The target was a DUF1637 domain-containing protein from Carnobacteriaceae: MGNIANQAGVCFSFDTFKTVKKVLAKSEKIDRHNHIGHQIVFVIVKGSVTVLLDGQEEHLLTPGTVLTFNGEHTIEAEANEHSEIFVTLIKE

The starting binder was this nanobody, numbered sequentially along its chain: QVQLQESGGGLVQAGGSLRLSCTVSGRTSEDYILGWFRQAAGKGREFVAAMDWDDDNTYHTDSVKGRFTISKDSAKNTMYLQMNSLKPEDTAVYYCAHQPDGFFTSSRSQFENWGQGTQVTVSS

Structure prediction before any mutation:
Amino acid sequence: MGNIANQAGVCFSFDTFKTVKKVLAKSEKIDRHNHIGHQIVFVIVKGSVTVLLDGQEEHLLTPGTVLTFNGEHTIEAEANEHSEIFVTLIKE
Amino acid sequence: QVQLQESGGGLVQAGGSLRLSCTVSGRTSEDYILGWFRQAAGKGREFVAAMDWDDDNTYHTDSVKGRFTISKDSAKNTMYLQMNSLKPEDTAVYYCAHQPDGFFTSSRSQFENWGQGTQVTVSS
């Protein structure tokens, strides 16, 4: 059967993937880190977030945008306004 | 629900060392973060260090890098903060807290289930 989640924090956690909802206030940051052994799918559904990959590759994300990258790379981000993001970590 | 309890605070001379413990009880997801924050008198809580419980990645604020080390003992469900080369400015109540997702954010608002705190006092 289907499962629905919309609360901040861990939405789903399975052997093959984990989905997290992050709710960020304006200027709040995702600090630089990585997730070795995972493919990351980063979906913004509200607001605007500037992402840096490996401290260099910059992406401005707005609602409806999907960013994917291998978790060997570092990510950091800053919310330009109140933002809501779903991140899925897929185990390789 | 996760419950956290700090211990190990005390009075120590500048240049000295102290080890804090944070004992975890209750069940959490496989991929969570435990963090240390501190609050000096009259100030807000500030991020000190954190550890991803699943993959052992660690994070430190700049002012404690090289002096504080975060580690764990999985058998005892305990996170440690080893504080070396302590300075009077490290004086604060130290709290541990839980971030239920593994997508690290050092903002205080992203942490929950705060312990009651343990006092660290560094004398000149």

Every structure and outcome here came from a model's prediction, not from an experiment.

The first trial made the replacement F103S in the binder's CDR3. The phenylalanine had nestled among target K22, I30, H33, H35, F42, I75 and V87. With serine, predicted association seemed to deteriorate, so the starting design remained the parent, the best design so far. The variant could not be placed reliably, probably because a small polar side chain left a largely hydrophobic pocket empty.

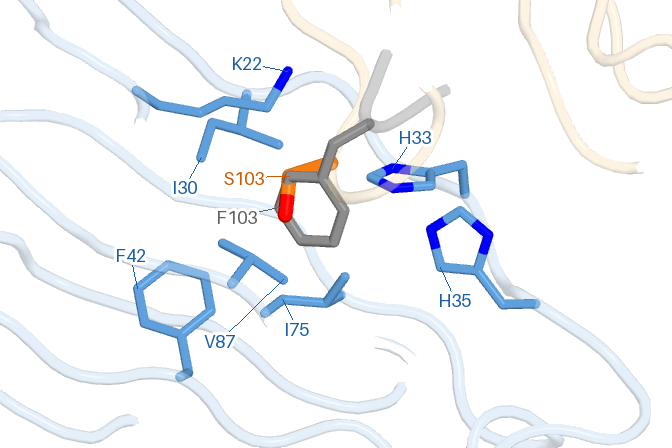
Binder F103S, old side chain gray and new one orange, with target K22, I30, H33, H35, F42, I75 and V87 in blue. The close-ups each come from a single predicted structure, whose polar contacts are dashed; some don't hold up in repeat predictions, and the text doesn't count them.

Next came D31E in CDR1, where the binder's aspartate formed a salt bridge and a backbone hydrogen bond with target K18. Once it was made, the modelled interaction was preserved, and the parent stayed. Glutamate made the same contacts, suggesting room for a longer acid.

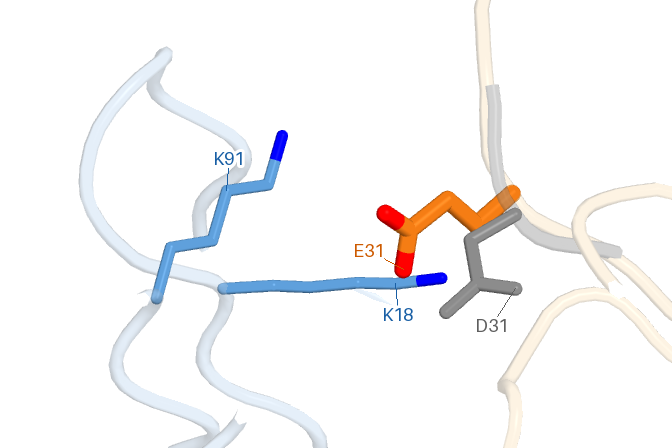
Binder D31E beside target K18 and K91.

The third trial paired D101Q with S109I in CDR3. Binder D101 had rested against target V20 and formed a salt bridge with K22, while binder S109 hydrogen-bonded to target E28. The predicted interaction lost strength against the parent, and no dependable pose emerged. Losing either the charge or the hydroxyl could have been responsible.

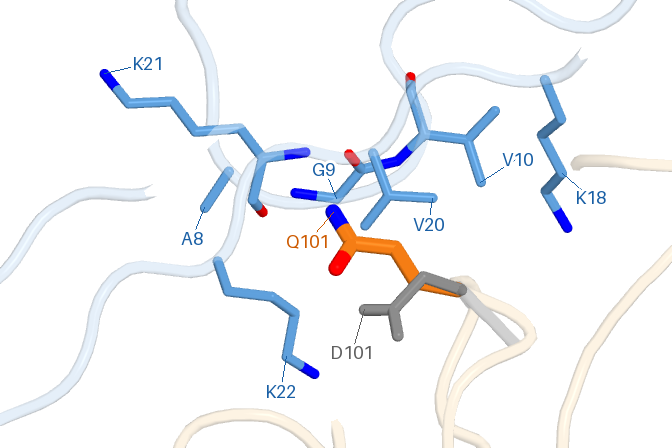
Binder D101Q, laid onto the parent's pose, near target G9, V10, K18, V20 and K22.

In CDR2, N57D changed an asparagine that only grazed target N34. Predicted affinity showed no real departure from the parent, which was retained. Aspartate grazed the same residue, so the added charge apparently mattered little there.

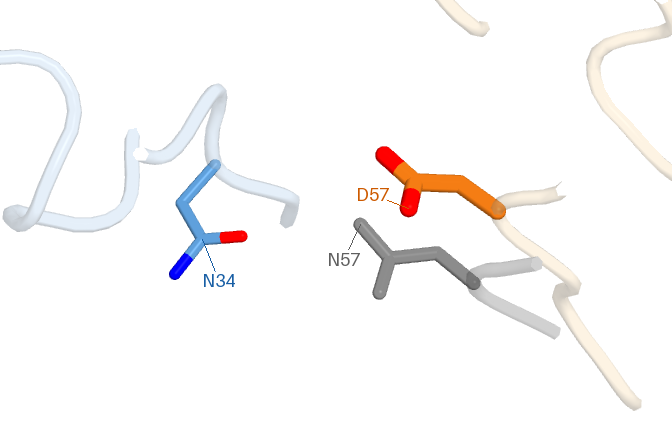
Binder N57D next to target N34.

The fifth trial combined D101P and F104P. Binder D101 had paired with target K22, while binder F104 lay against target D31 and H33, hydrogen-bonding to both through its backbone. Computed against the parent, the outcome was negative for binding, with an uncertain pose. The lost charge or proline's backbone constraints might have explained it, but the two replacements could not be separated.

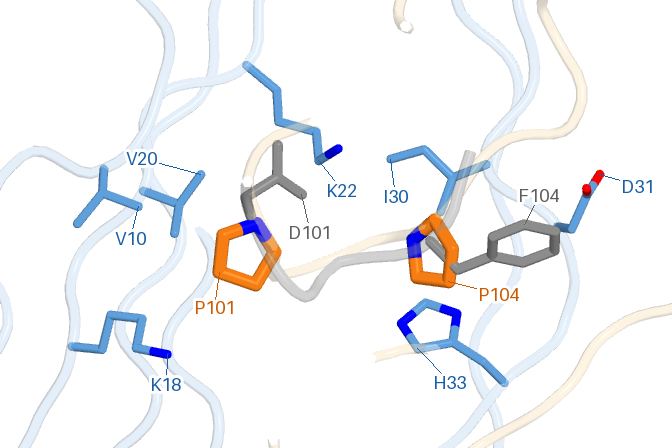
Binder D101P and F104P with target V20, K22, D31 and H33.

Back in CDR1, E30D shortened a glutamate that brushed target S13. With this replacement, predicted association seemed to hold, and the parent was unchanged. Aspartate found no lasting contact, suggesting that the original touch had contributed little.

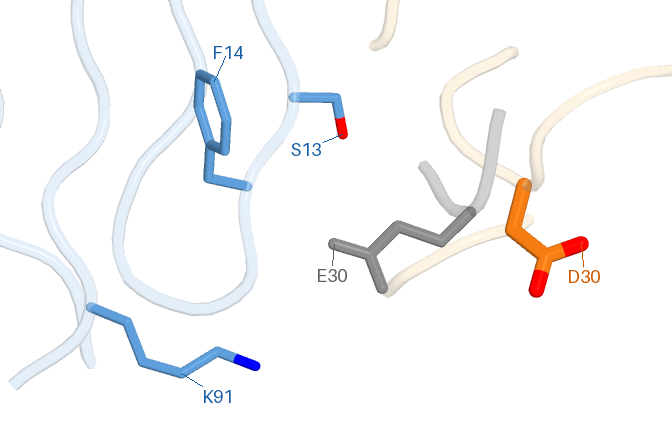
Binder E30D near target S13, F14 and K91.

The seventh trial joined G102Y to F103H. Binder G102 had skimmed target K18, H33 and H35, beside the pocket that binder F103 filled. Once both were made, the modelled interaction was undermined, leaving no trustworthy pose. Tyrosine may have crowded the loop, or histidine may have been too polar for the pocket.

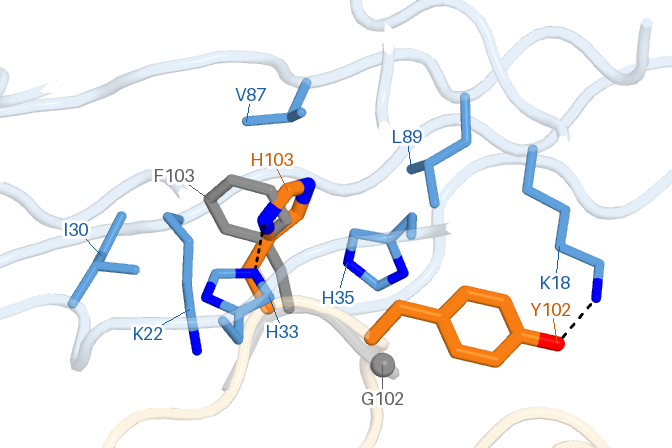
Binder G102Y and F103H among target K18, K22, I30, H33, H35, V87 and L89.

Then F103Y added just a hydroxyl to the ring that sat against target I30, F42, I75 and V87. The predicted interaction was weaker than the parent's, and its geometry was unresolved. Together with the serine result, this suggested a pocket suited to a large side chain with no polar group to bury.

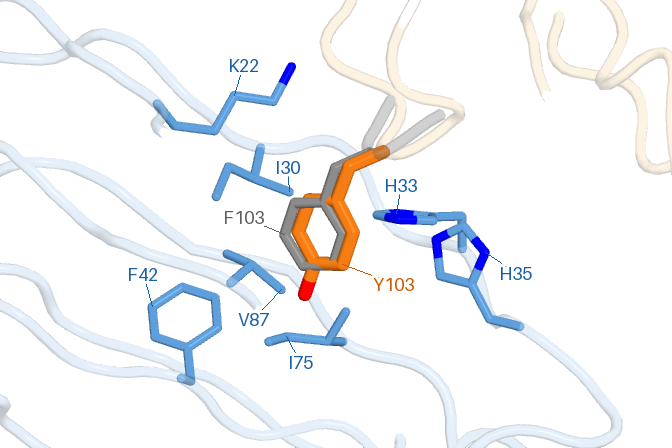
Binder F103Y among target K22, I30, H33, H35, F42, I75 and V87.

The ninth trial took F104P alone, at the residue whose backbone bonded to target D31 and H33. Predicted affinity declined from the parent, and the binder found no convincing placement. Proline lacks both an amide hydrogen and an aromatic ring, so it plausibly disturbed hydrogen bonding and packing together.

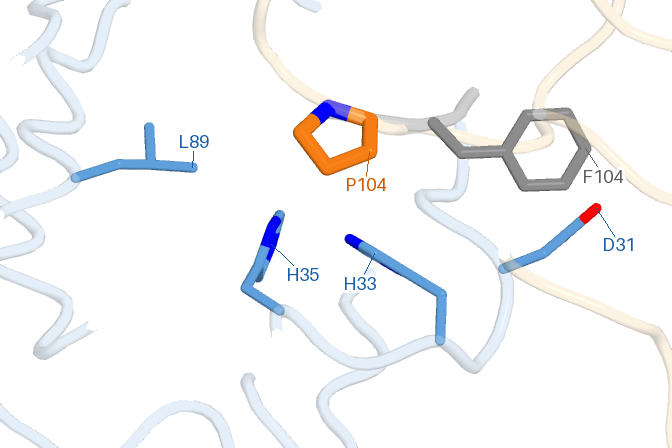
Binder F104P beside target D31, H33, H35 and L89.

G102P followed, replacing the glycine that lightly touched target K18, H33 and H35. The computed outcome was positive for binding, and this variant became the parent. Proline only brushed target V10, V20, H33 and H35, but binder P100 gained a backbone-to-backbone hydrogen bond with target V10. A stiffer CDR3 may have held a shape that suited the target.

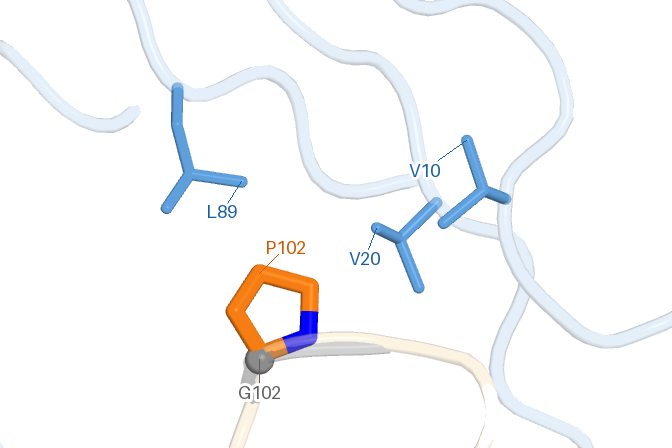
Binder G102P with target V10, V20 and L89.

On that parent, D31L removed the binder aspartate that formed a salt bridge with target K18. With leucine, predicted association seemed to improve, and the replacement was carried forward. Leucine itself made no steady contact, but binder Y32 now leaned on target V10 and K18. Binder F103 exchanged target F42 for L89, and binder P100 lost its hydrogen bond. The benefit was perhaps indirect, with Y32 settling better once its neighbour was no longer acidic.

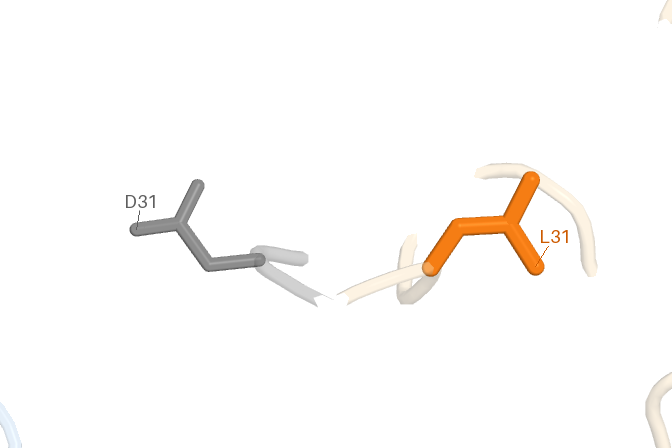
Binder D31L, with the old binder laid onto the new pose and no target residue close enough to draw.

The twelfth trial combined N57Y and P100L. Binder N57 had just reached target N34, and binder P100 had grazed target G9 and V10. Once both were made, the modelled interaction was undermined. Tyrosine packed against target N34 and hydrogen-bonded to it, while leucine brushed target V10. These contacts did not explain the decline, though losing proline's rigidity might have.

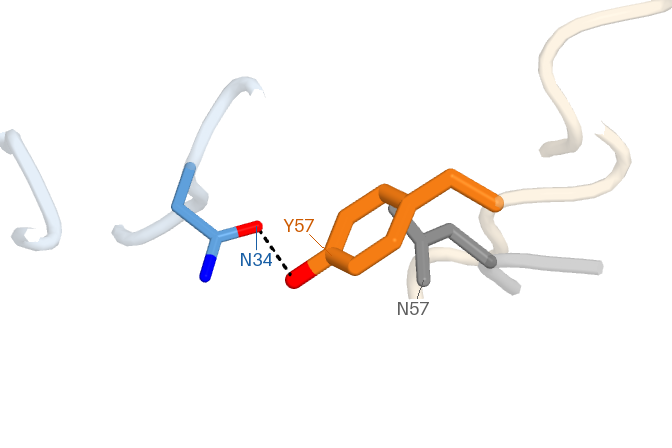
Binder N57Y beside target N34.

Next, S106P replaced a CDR3 serine that held target D31 through both backbone and side-chain hydrogen bonds. The predicted interaction lost a great deal of strength against the parent, and no reliable pose remained. Proline could donate neither bond, which probably removed an important anchor.

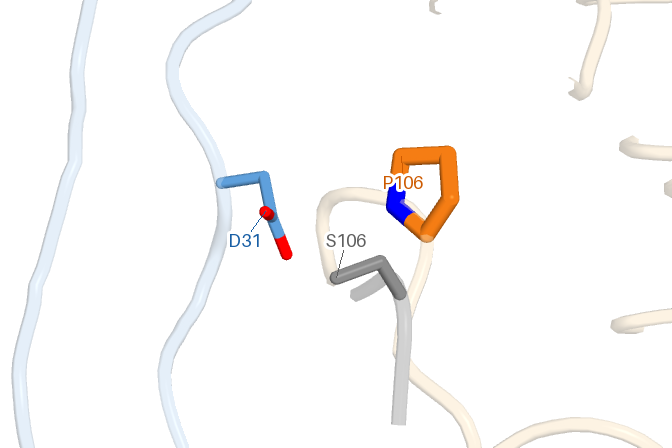
Binder S106P, laid onto the parent's pose, beside target D31.

The fourteenth trial revisited N57D, with the binder's asparagine still at the edge of target N34. Predicted affinity stayed about level with the parent, so the replacement was not kept. The contact remained faint, again suggesting a peripheral position.

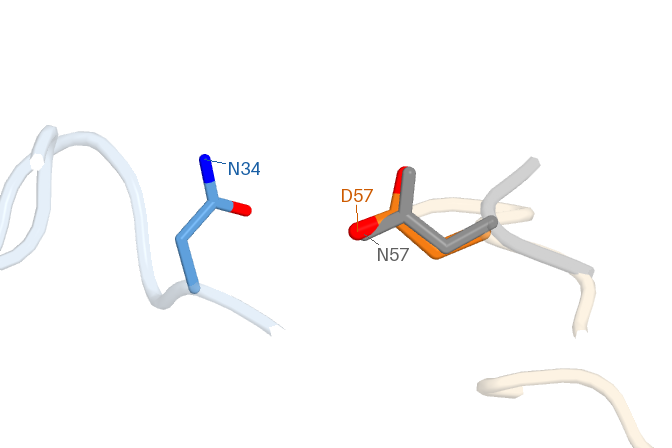
Binder N57D with target N34.

F104S then removed the binder ring lying against target D31 and H33. Computed against the parent, the outcome was strongly negative for binding. Serine kept the contacts with target H33 but lost those with D31, including the backbone bond. Binder Q110 also stopped packing against target E28, although binder F103 regained target F42. The ring at 104 probably helped hold the backbone in its bonding position.

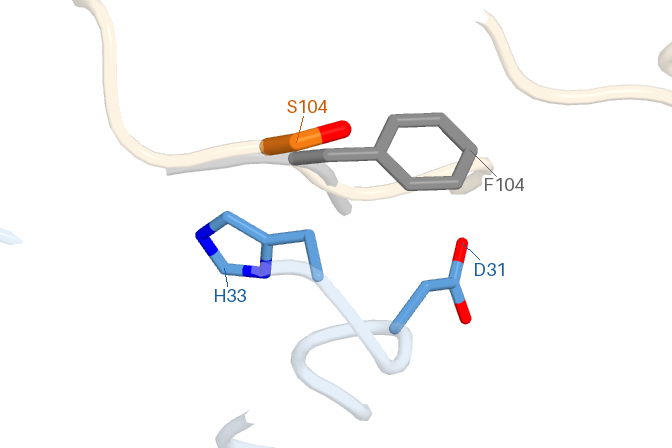
Binder F104S against target D31 and H33.

The sixteenth trial was T105N in CDR3. Threonine had touched target E28 and hydrogen-bonded to target K22 and the K29 backbone. With asparagine, predicted association seemed to deteriorate sharply. It bonded to target E28 and K29 but no longer to K22, and binder D101 lost contact with target G9. The longer amide may have fitted poorly, though the contacts hardly explained so large a drop.

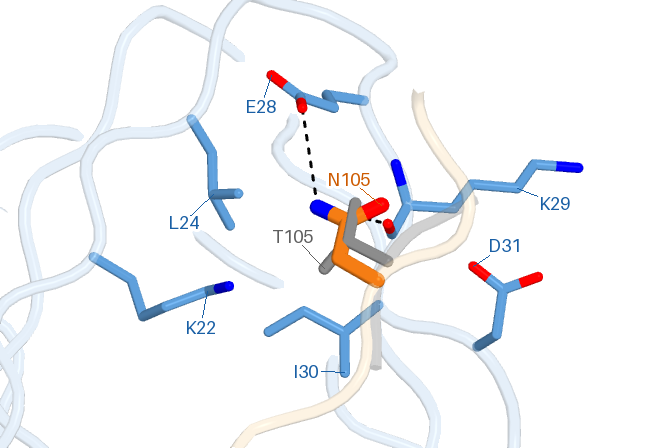
Binder T105N among target K22, L24, E28, K29, I30 and D31.

T105V exchanged that same threonine's hydroxyl, the partner of target K22 and K29, for a methyl group. Once it was made, the modelled interaction was weakened. Valine rested on target K22 without either hydrogen bond. Binder P102 gained packing against target K18, but binder D101 and F103 each lost some. Since valine and threonine are similar in shape, the hydroxyl was probably what mattered.

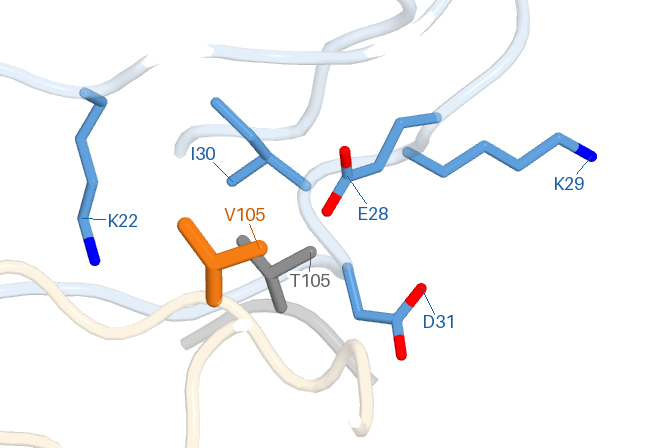
Binder T105V near target K22, E28, K29, I30 and D31.

The eighteenth trial paired D54E with T105S. Binder D54, in CDR2, had no stable contact, while binder T105 engaged target K22, E28 and K29. The predicted interaction gained strength over the parent, and both replacements were carried forward. Glutamate just reached target K18, and serine kept only the bond to the target's K29 backbone. Binder P100 recovered its bond to target V10, and binder F103 returned from target L89 to F42, while binder P102 lost packing against target V20 and binder S107 its bond to target E28. The smaller serine may have let CDR3 resettle, but neither replacement could be credited alone.

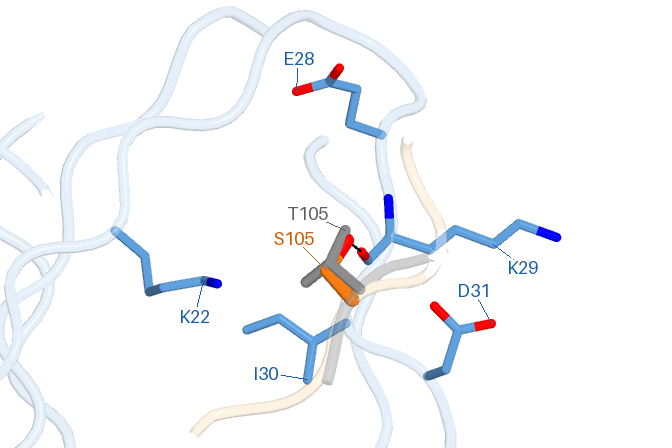
Binder T105S near target K22, E28, K29, I30 and D31.

S105V then replaced the binder serine bonded to the target's K29 backbone. Predicted affinity declined from the parent. Valine pressed against target K22 and I30, and binder E54 gained salt bridges with target K18 and K91, but the bonds to target K29 and V10 disappeared, as did binder D101's packing against target G9 and binder F103's against target H33. Added packing again seemed a poor substitute for the hydroxyl.

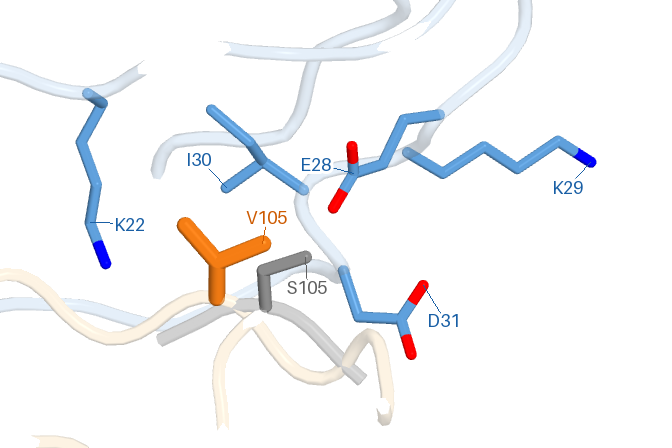
Binder S105V near target K22, E28, K29, I30 and D31.

The best design overall came from the eighteenth trial and carried D31L, D54E, G102P and T105S: QVQLQESGGGLVQAGGSLRLSCTVSGRTSELYILGWFRQAAGKGREFVAAMDWEDDNTYHTDSVKGRFTISKDSAKNTMYLQMNSLKPEDTAVYYCAHQPDPFFSSSRSQFENWGQGTQVTVSS

It was predicted to bind far better than the starting design, with moderate confidence in the modelled interface.

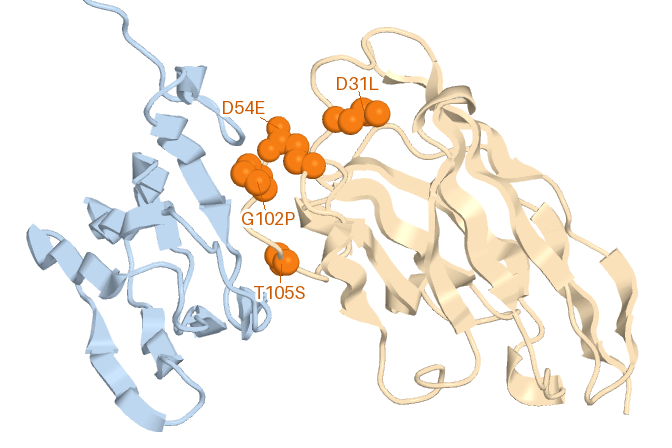
The whole final complex, target pale blue and binder pale orange, with side chains that differ from the start as orange spheres.

So what did this target want from a binder? The predictions favored an interface carried by CDR3, with phenylalanine at 103 filling the pocket around target I30, F42, I75 and V87, and another at 104 lying against target D31 and H33. They favored proline at binder position 102, a small hydroxyl-bearing side chain at 105, and serine at 106 bonding to target D31.

Around that core, binder D101 paired with target K22, and binder S109 and Q110 bonded to target E28, though none was tested alone. Leucine was preferred to an acid at binder position 31, beside the Y32 that covered target V10 and K18, while conservative replacements at binder positions 30 and 57 made little difference.

The predictions argued against small or polar replacements at binder positions 103 and 104, asparagine or valine at 105, and proline at 104 or 106, where the binder's backbone itself made hydrogen bonds to the target.